Minibinder mutations against a class IV aminotransferase

The target is a class IV aminotransferase from Candidatus Roizmanbacteria.

Target sequence: MLYLNHHRHILEGTTSNFFTVIGGTLITPKGGILLGITRGVVIELAKKLIIPIIETDLLYSQIPLFDEAFITASNKEVMPVVEIDDQIVGNGKVGRITKRLMSAYTLLR

Starting binder sequence: MKPRRFRRRLRRAGITEAVTARVPGAAIVFFRLDGDWLPLYFPDDAPDDDPSRVQLFNPPYSRRQRRAIRRLLR

Modelled complex:
Amino acid sequence: MLYLNHHRHILEGTTSNFFTVIGGTLITPKGGILLGITRGVVIELAKKLIIPIIETDLLYSQIPLFDEAFITASNKEVMPVVEIDDQIVGNGKVGRITKRLMSAYTLLR
Amino acid sequence: MKPRRFRRRLRRAGITEAVTARVPGAAIVFFRLDGDWLPLYFPDDAPDDDPSRVQLFNPPYSRRQRRAIRRLLR
């Protein structure tokens, strides 16, 4: 039994960055020691597209609030996340803001 | 290999922090080893008994991490 699961931050680490959309606002955890380059590009794209974005920590217990989710990694694109463990994100499909960011990212390459 | 089989192996190895994220066509299992979150990519079309289809999601991994992953996938 692991009571630490109640305080775990979502995907805080060195290999990928997590984003969610709640109520039309894009949210990503504050970076650790090593922020991914793809994360920075996505943040700048969101600003250009006038998508509200904030950097704040996310808790595992907040997953039911997520309307959309995606992850980024170095030399990877934006990868939509439609389910986390047994919890469907939004309606289980790739979300509108996620699609806009995926398309904008592809055009930069 | 399917994410459920891998998650059982994590538990047997004493690795208690893991999250599975579903993306189109695959799942990514994130697990915590020595303070780091490590992702592995599990294609949906991979047989449960074929660990060779599991992919490192975001290299680089250290030699120690790669050894631990190989043991977990055996």
């Amino acid at each position: 039994m692991l009571y630490l699961n109640h305080h775990r931050h979502i995907l805080e680490g060195t290999t990928s960055n997590f984003f969610t959309v709640i109520g039309g606002t894009l949210i990503t955890p504050k970076g650790g020691i090593l922020l991914g380059i793809t994360r920075g590009v996505v943040i700048e794209l969101a600003k250009k597209l006038i998508i509200p974005i904030i950097e704040t920590d996310l808790l595992y217990s907040q997953i039911p609030l997520f309307d959309e989710a995606f992850i980024t990694a170095s030399n990877k694109e934006v990868m939509p996340v439609v389910e986390i463990d047994d919890q469907i994100v939004g309606n289980g499909k790739v979300g509108r803001i996620t699609k806009r960011l995926m398309s904008a990212y592809t055009l930069l390459r | 290999m399917k994410p459920r089989r891998f998650r059982r192996r994590l538990r047997r190895a004493g690795i208690t922090e893991a999250v599975t994220a579903r993306v189109p066509g695959a799942a990514i299992v994130f697990f915590r080893l020595d303070g780091d979150w490590l992702p592995l990519y599990f294609p949906d079309d991979a047989p449960d008994d074929d660990p060779s289809r599991v992919q490192l999601f975001n290299p680089p991994y250290s030699r120690r991490q790669r050894r631990a992953i190989r043991r977990l996938l055996r």

Every structure and outcome here is a computed prediction about the binding interface, and nothing is measured.

Step 1. In the starting binder, our working design, V23 lies against target M79, P80 and V81, F30 against target L11, and F57 against target I71, A73 and M79. Is V23Y/F30I/F57D predicted to bind more tightly or more loosely?

Prediction: Far more loosely, so it is dropped. The model cannot place this variant reliably. Several nonpolar contacts are disturbed together, which may explain it, but no single mutation can be blamed.

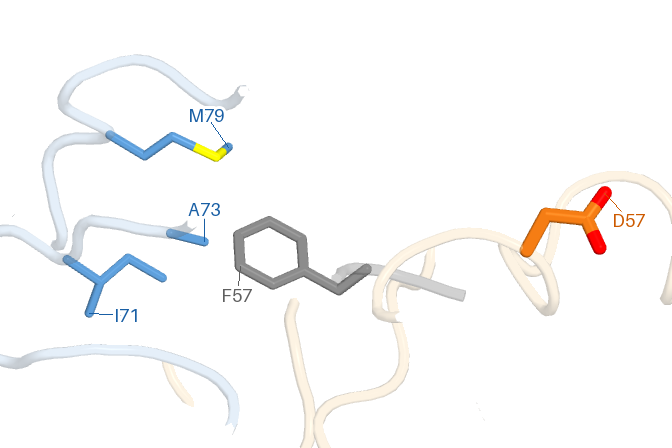
F57D is overlaid on the earlier design's pose, with the old side chain gray, the new one orange and target I71, A73 and M79 blue. Only one of the repeated predictions is pictured each time, with dashes for its possible hydrogen bonds; the text follows the consensus of the predictions, so the two can differ.

Step 2. Binder R7, in the first helix, forms a salt bridge with target D85. R22, in the first strand, pairs its backbone with target V82 and E83 and rests against both, while D36 grazes target T14. After R7A/R22K/D36M, does predicted binding go down?

Prediction: No, it stays about level, and the working design stands. K22 preserves the arginine's contacts. The D85 salt bridge goes, though a new one between binder E17 and target R8 may compensate.

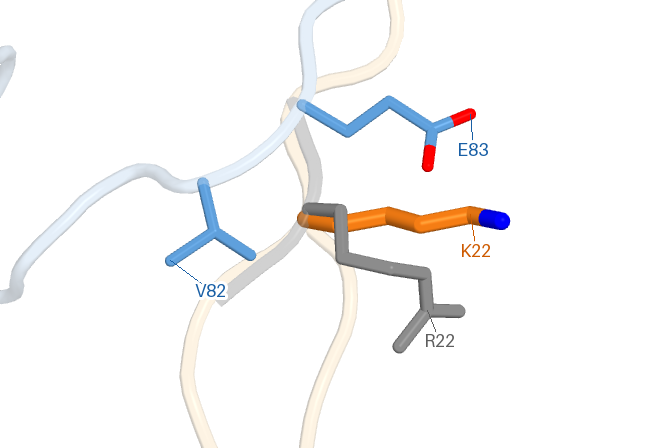
R22K is shown beside target V82 and E83.

Step 3. The same binder residues change again: R7 by target D85, R22 by V82 and E83, and D36 near T14. Does R7A/R22A/D36E weaken modelled binding?

Prediction: Yes, it does, and it is discarded. A22 keeps the backbone hydrogen bonds but stops packing against target V82. Since R7A is tolerated in step 2, the shortened side chain at 22 is a likelier cause, although D36E may contribute.

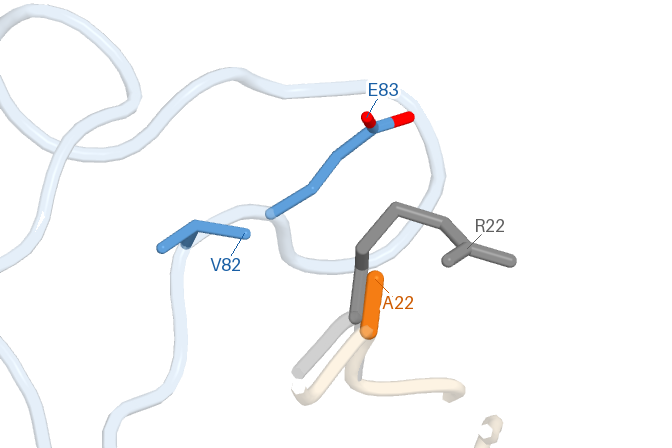
R22A is shown with target V82 and E83.

Step 4. Binder A21, in the first strand, touches target V81. F30, in the second, meets target L11, and Y41, in the third, brushes target M79. Does predicted binding get worse or better with A21R/F30T/Y41W?

Prediction: Much worse, most likely, so nothing is kept. No dependable binding position emerges. Charged arginine and polar threonine are plausibly poor partners for this greasy surface, but their effects cannot be separated from that of Y41W.

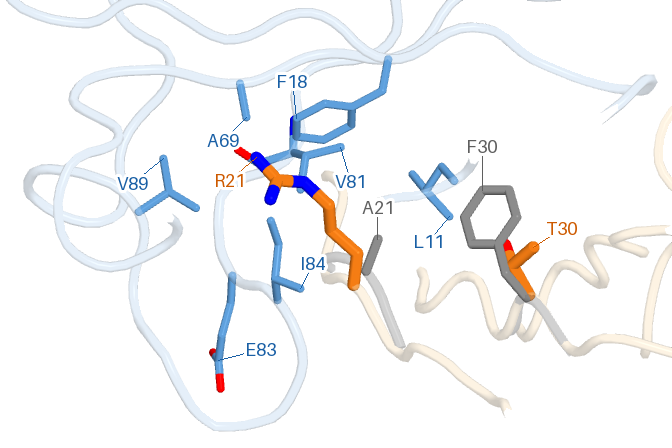
A21R and F30T are overlaid on the earlier pose among target L11, F18, V81 and I84.

Step 5. Binder A21 contacts target V81, while in a loop F57 covers target I71, A73 and M79, and N58 touches A73. If A21R/F57V/N58L were built, would it be expected to beat the working design?

Prediction: Probably not; it would fall far short, and it is set aside. Again the model finds no convincing complex. A21R is common to steps 4 and 5, which casts suspicion on a charge at this position without proving the case.

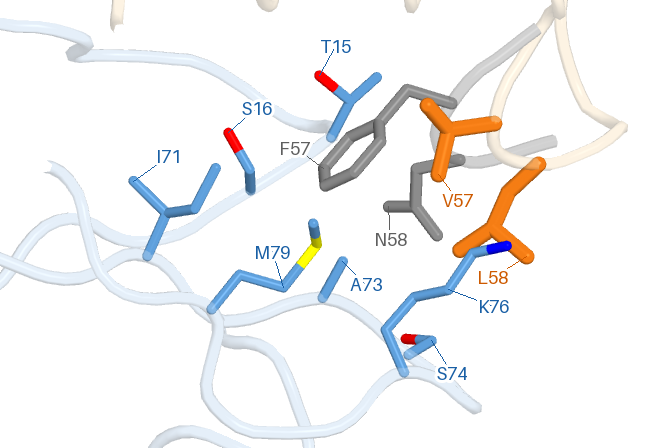
F57V and N58L are overlaid on the earlier pose near target I71, A73, S74 and M79.

Step 6. Binder D36, in the third strand, only skims target T14. Is the effect of D36P on computed affinity enhancing, neutral or detrimental?

Prediction: Neutral, and D36 stays. Proline lightly touches target G13 and T14. Elsewhere, binder I28 picks up target M79 while F57 leaves target I71. Position 36 seems too peripheral to matter much.

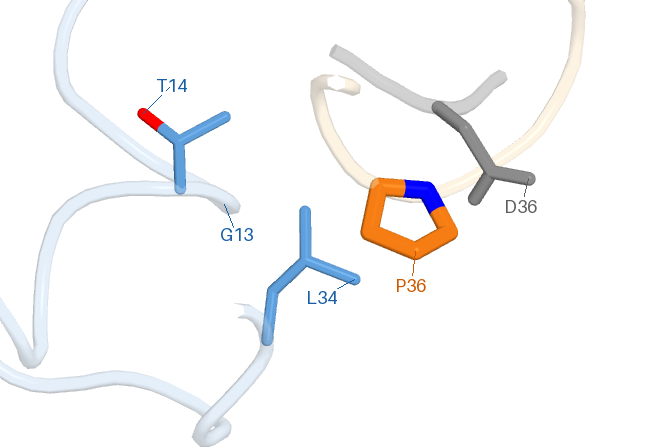
D36P is shown near target G13, T14 and L34.

Step 7. Binder A21 sits against target V81, whereas T16 and P39 have no lasting contact with the target. Should T16S/A21T/P39R bind more tightly or more loosely in the model?

Prediction: More loosely, so it is not retained. T21 reaches target I84 as well as V81, but binder R22 slips off target V82 and F30 trades target L11 for T14. Threonine's hydroxyl may suit this nonpolar spot poorly, though the other mutations could also be responsible.

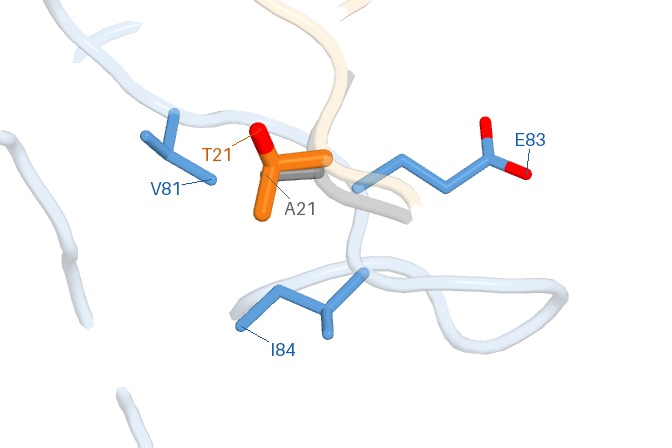
A21T is shown with target V81, E83 and I84.

Step 8. Binder A21 meets only target V81, F57 lies on target I71, A73 and M79, and N58 adjoins A73. Does predicted binding fall after A21F/F57H/N58D?

Prediction: No, it rises instead, and this becomes the working design. F21 nestles among target L11, F18, I71, V81 and I84. H57 has no persistent partner, D58 rests on target S74, and binder I28 gains target M79. Filling a hydrophobic pocket with the phenyl ring is an appealing explanation, but this step alone cannot assign credit.

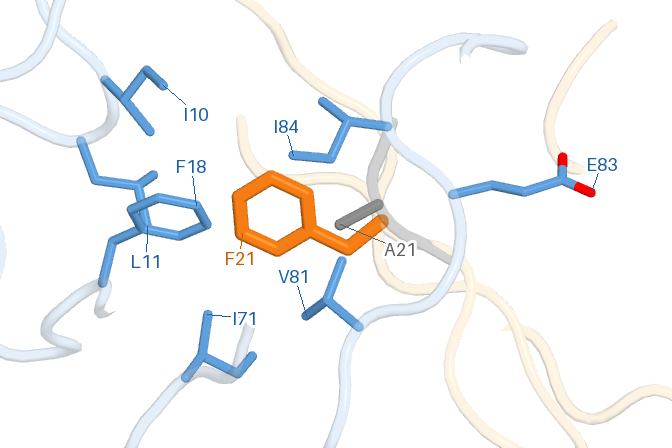
A21F is shown among target L11, F18, I71, V81 and I84.

Step 9. Binder F21 now occupies that pocket. Along the same strand, A18 brushes target R8 and D85, and V19 brushes target L11, Y60, I84 and D85. Is A18G/V19I/F21A predicted to weaken binding?

Prediction: Yes, and F21 stays. Alanine retains only target V81, and I19's new packing against target I10 and Y60 apparently cannot make up the difference. This supports a role for the ring, although glycine may also loosen the strand.

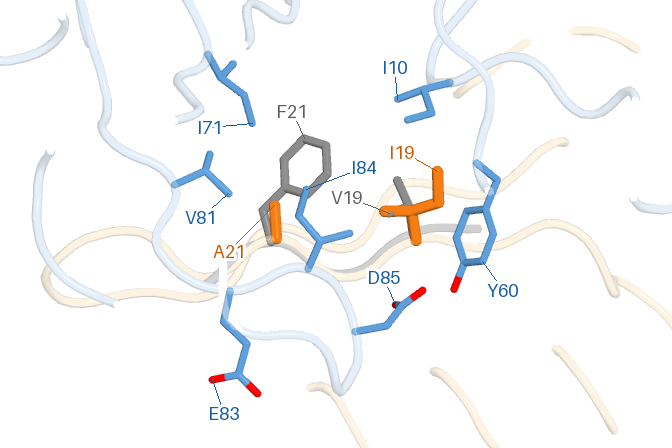
F21A and V19I are shown with target I10, Y60, I71, V81 and I84.

Step 10. Binder P39, in the third strand, makes no regular contact with the target. With P39G, is binding expected to get worse or better?

Prediction: Better, most likely, and G39 joins the working design. Glycine makes no steady contact either, but binder H57 gains a hydrogen bond to target S16, while V23 leaves target P80. The benefit appears indirect: removing a rigid proline may let the sheet and nearby loop settle differently.

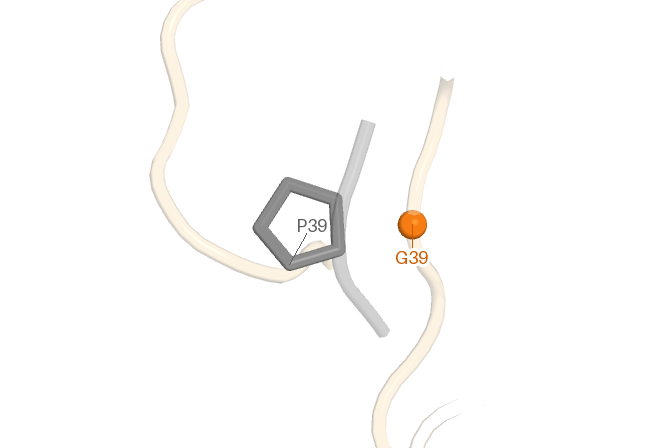
P39G is shown, with no target residue close enough to draw.

Step 11. In the binder's first helix, R4 has no stable partner and R7 pairs with target D85. In the second strand, I28 leans on target M79. Would R4H/R7E/I28L be predicted to outdo the working design?

Prediction: Probably not; it would fall short, and it is rejected. E7 loses the salt bridge and lies against target L2, while L28 only grazes target I71 and M79. Since R7A is tolerated in step 2, repulsion from D85 or looser packing at 28 may matter more than the missing bridge.

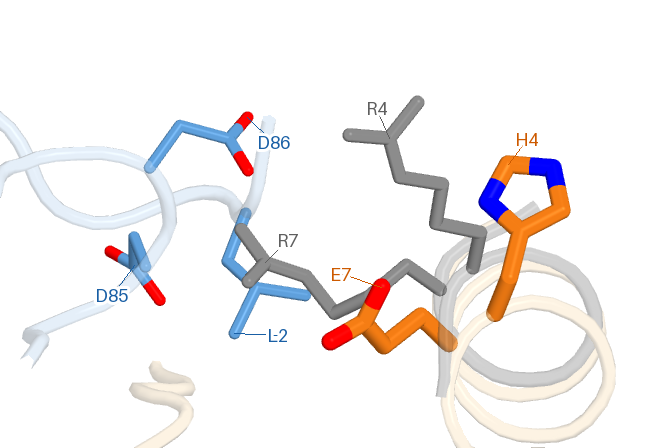
R7E and R4H are shown near target L2, D85 and D86.

Step 12. Binder H57 hydrogen-bonds to target S16, and D58 bonds to target T15 and S74 while touching A73. P51 has no steady contact. How does P51T/H57F/D58P rate for predicted affinity: enhancing, neutral or detrimental?

Prediction: Neutral, so the working design is unchanged. The loop's hydrogen bonds vanish, but F57 spreads over target I71, A73, K76 and M79. Nonpolar packing seems able to replace the polar contacts. Because F57 returns without an overall penalty, this also points toward F21 as the main gain in step 8.

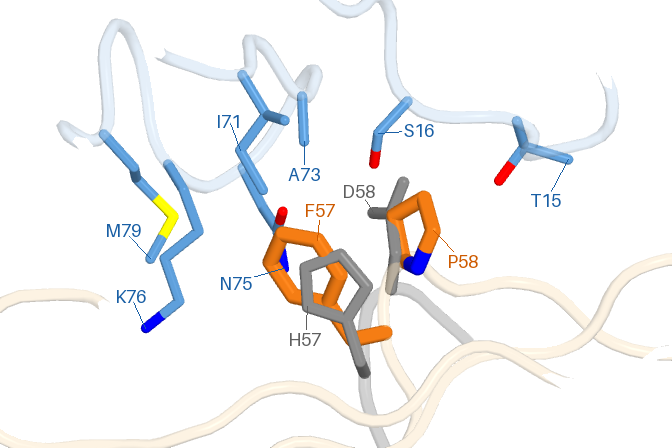
H57F and D58P are shown with target T15, S16, I71, A73, K76 and M79.

Step 13. Binder R7 and the backbone of T20 both engage target D85, and R22 runs alongside target V82 and E83. Is modelled binding tighter or looser for R7N/T20H/R22N?

Prediction: Far looser, and the variant is abandoned. The backbone pairing survives and N22 adds a hydrogen bond to E83, yet the salt bridge and the packing on V82 are lost. As in step 3, a short residue at 22 may be costly, though these contacts do not fully explain so large a drop.

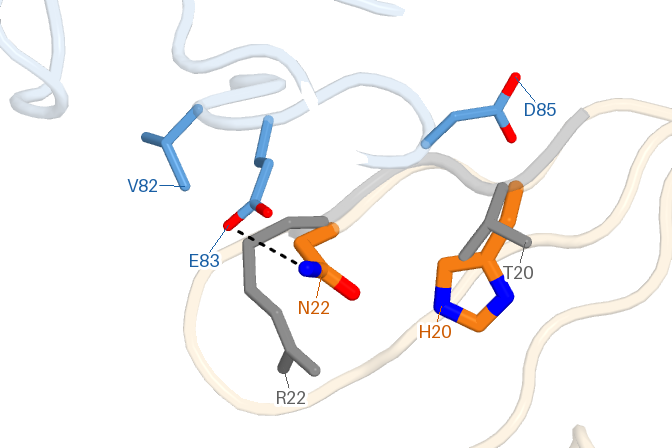
R22N and T20H are shown beside target V82, E83 and D85.

Step 14. Binder T20 bonds through its backbone to target D85, R32 sits near the like-charged target R8, and D58 bonds to target T15 and S74. Does computed binding decline after T20L/R32M/D58E?

Prediction: Yes, it declines, and none is adopted. L20 keeps the backbone bonds, M32 removes the close like charge, and E58 adds hydrogen bonds to target S16 and the S74 backbone. These apparently helpful contacts leave the loss unexplained.

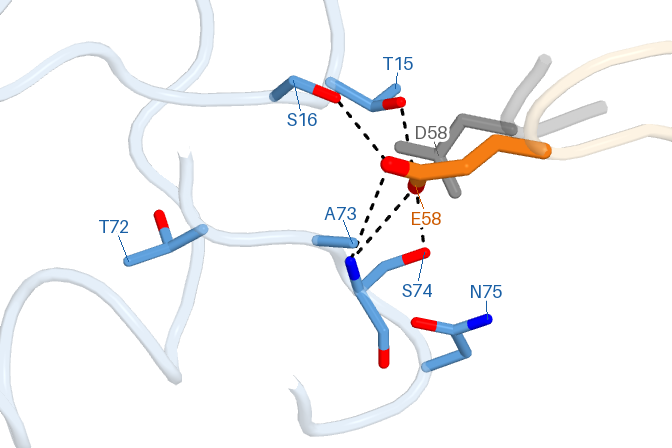
D58E is shown near target T15, S16, A73 and S74.

Step 15. Binder F21 is surrounded by target L11, F18, I71, V81 and I84. Does F21W weaken predicted binding?

Prediction: Yes, greatly, so phenylalanine remains. Tryptophan keeps most of these neighbors but loses L11, and binder F30 comes away from target L11 and I71. With only this residue changed, the likely reason is that the larger ring overfills the pocket and disturbs the packing beside it.

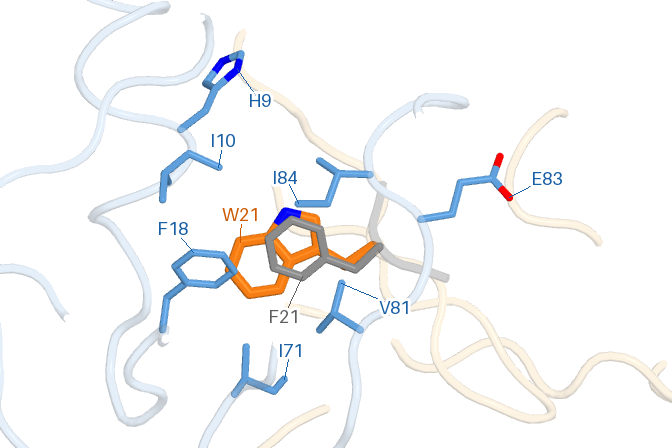
F21W is shown among target F18, I71, V81 and I84.

Step 16. Binder E17 has no consistent partner, F21 fills the pocket, and D58 bonds to target T15 and S74. Should we expect worse or better binding from E17D/F21L/D58P?

Prediction: Worse, most likely, and it is not carried forward. The binder shifts, L21 misses target L11 and F18, and P58 loses the hydrogen bonds. Leucine may underfill the pocket. D58P could also cost more here than in step 12, where F57 accompanies it.

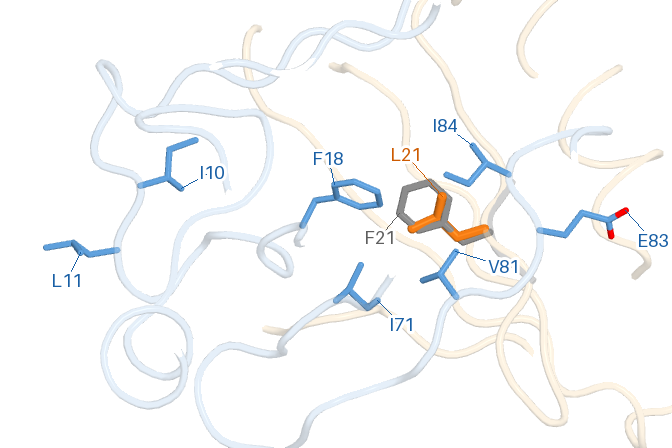
F21L is shown with target L11, F18, I71, V81 and I84.

Step 17. Binder R32, in the second strand, holds its positive charge close to target R8. If made, would R32K be expected to beat the working design?

Prediction: Probably not; they would be about even, and R32 stays. Lysine has no steady target contact, and binder D58 adds packing on target S74. Any repulsion from R8 therefore seems minor.

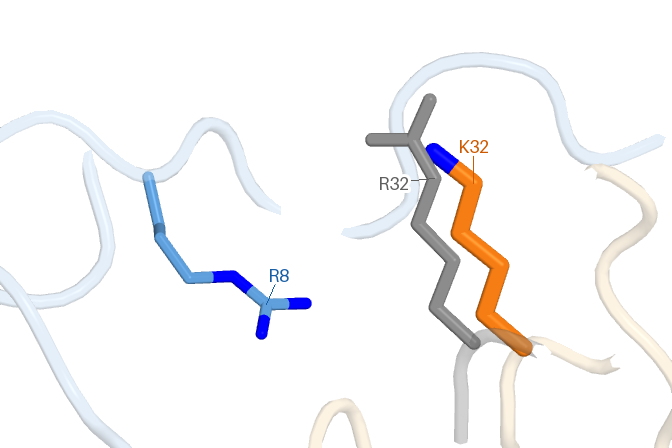
R32K is shown near target R8.

Step 18. Binder V19 lightly touches target I84 and D85, F21 sits in the pocket, and R32 neighbors target R8. Is V19A/F21I/R32F enhancing, neutral or detrimental to predicted affinity?

Prediction: Detrimental, so it is left behind. Like leucine, I21 reaches target I71, V81 and I84 but misses L11 and F18. Binder F30 also loses target L11 and I71, and F32 finds no partner. A branched side chain probably cannot replace the flat ring, though the other mutations may share the blame.

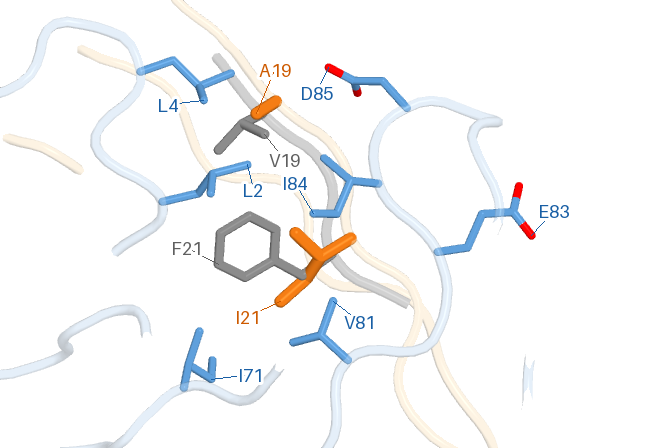
F21I and V19A are shown near target I71, V81, I84 and D85.

The best design overall comes from step 10 and carries A21F/P39G/F57H/N58D. It is predicted to bind far better than the starting binder, with a confidently modelled interface.

Final binder sequence: MKPRRFRRRLRRAGITEAVTFRVPGAAIVFFRLDGDWLGLYFPDDAPDDDPSRVQLHDPPYSRRQRRAIRRLLR

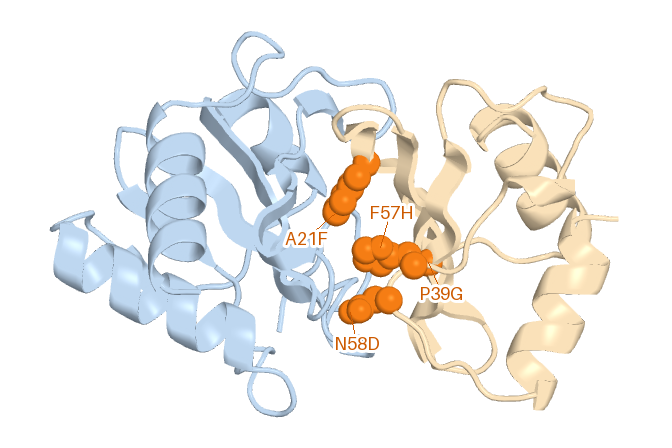
The final complex shows the target in pale blue, the binder in pale orange and the side chains that differ from the start as orange spheres.

What does this target want from a binder? The predictions favor a strand whose backbone, at binder positions 20 and 22, pairs with target V82, E83 and D85. Between them, phenylalanine at 21 best suits the pocket of target L11, F18, I71, V81 and I84. Tryptophan appears too large, and every variant with a smaller or charged residue there fares worse.

Around that core, the models favor a long side chain, arginine or lysine, at binder 22, and nonpolar V23, P24, I28 and F30 over target L11, I71 and M79 to V81. Glycine is preferred to proline at 39. The binder's loop can use either H57 and D58 to bond with target T15, S16 and S74, or F57 to cover the nonpolar surface nearby. Binder R7's salt bridge seems replaceable, and positions 32 and 36 look peripheral. The predictions argue against resizing F21, shortening residue 22, placing an acid at 7 opposite target D85, or disrupting several hydrophobic contacts at once.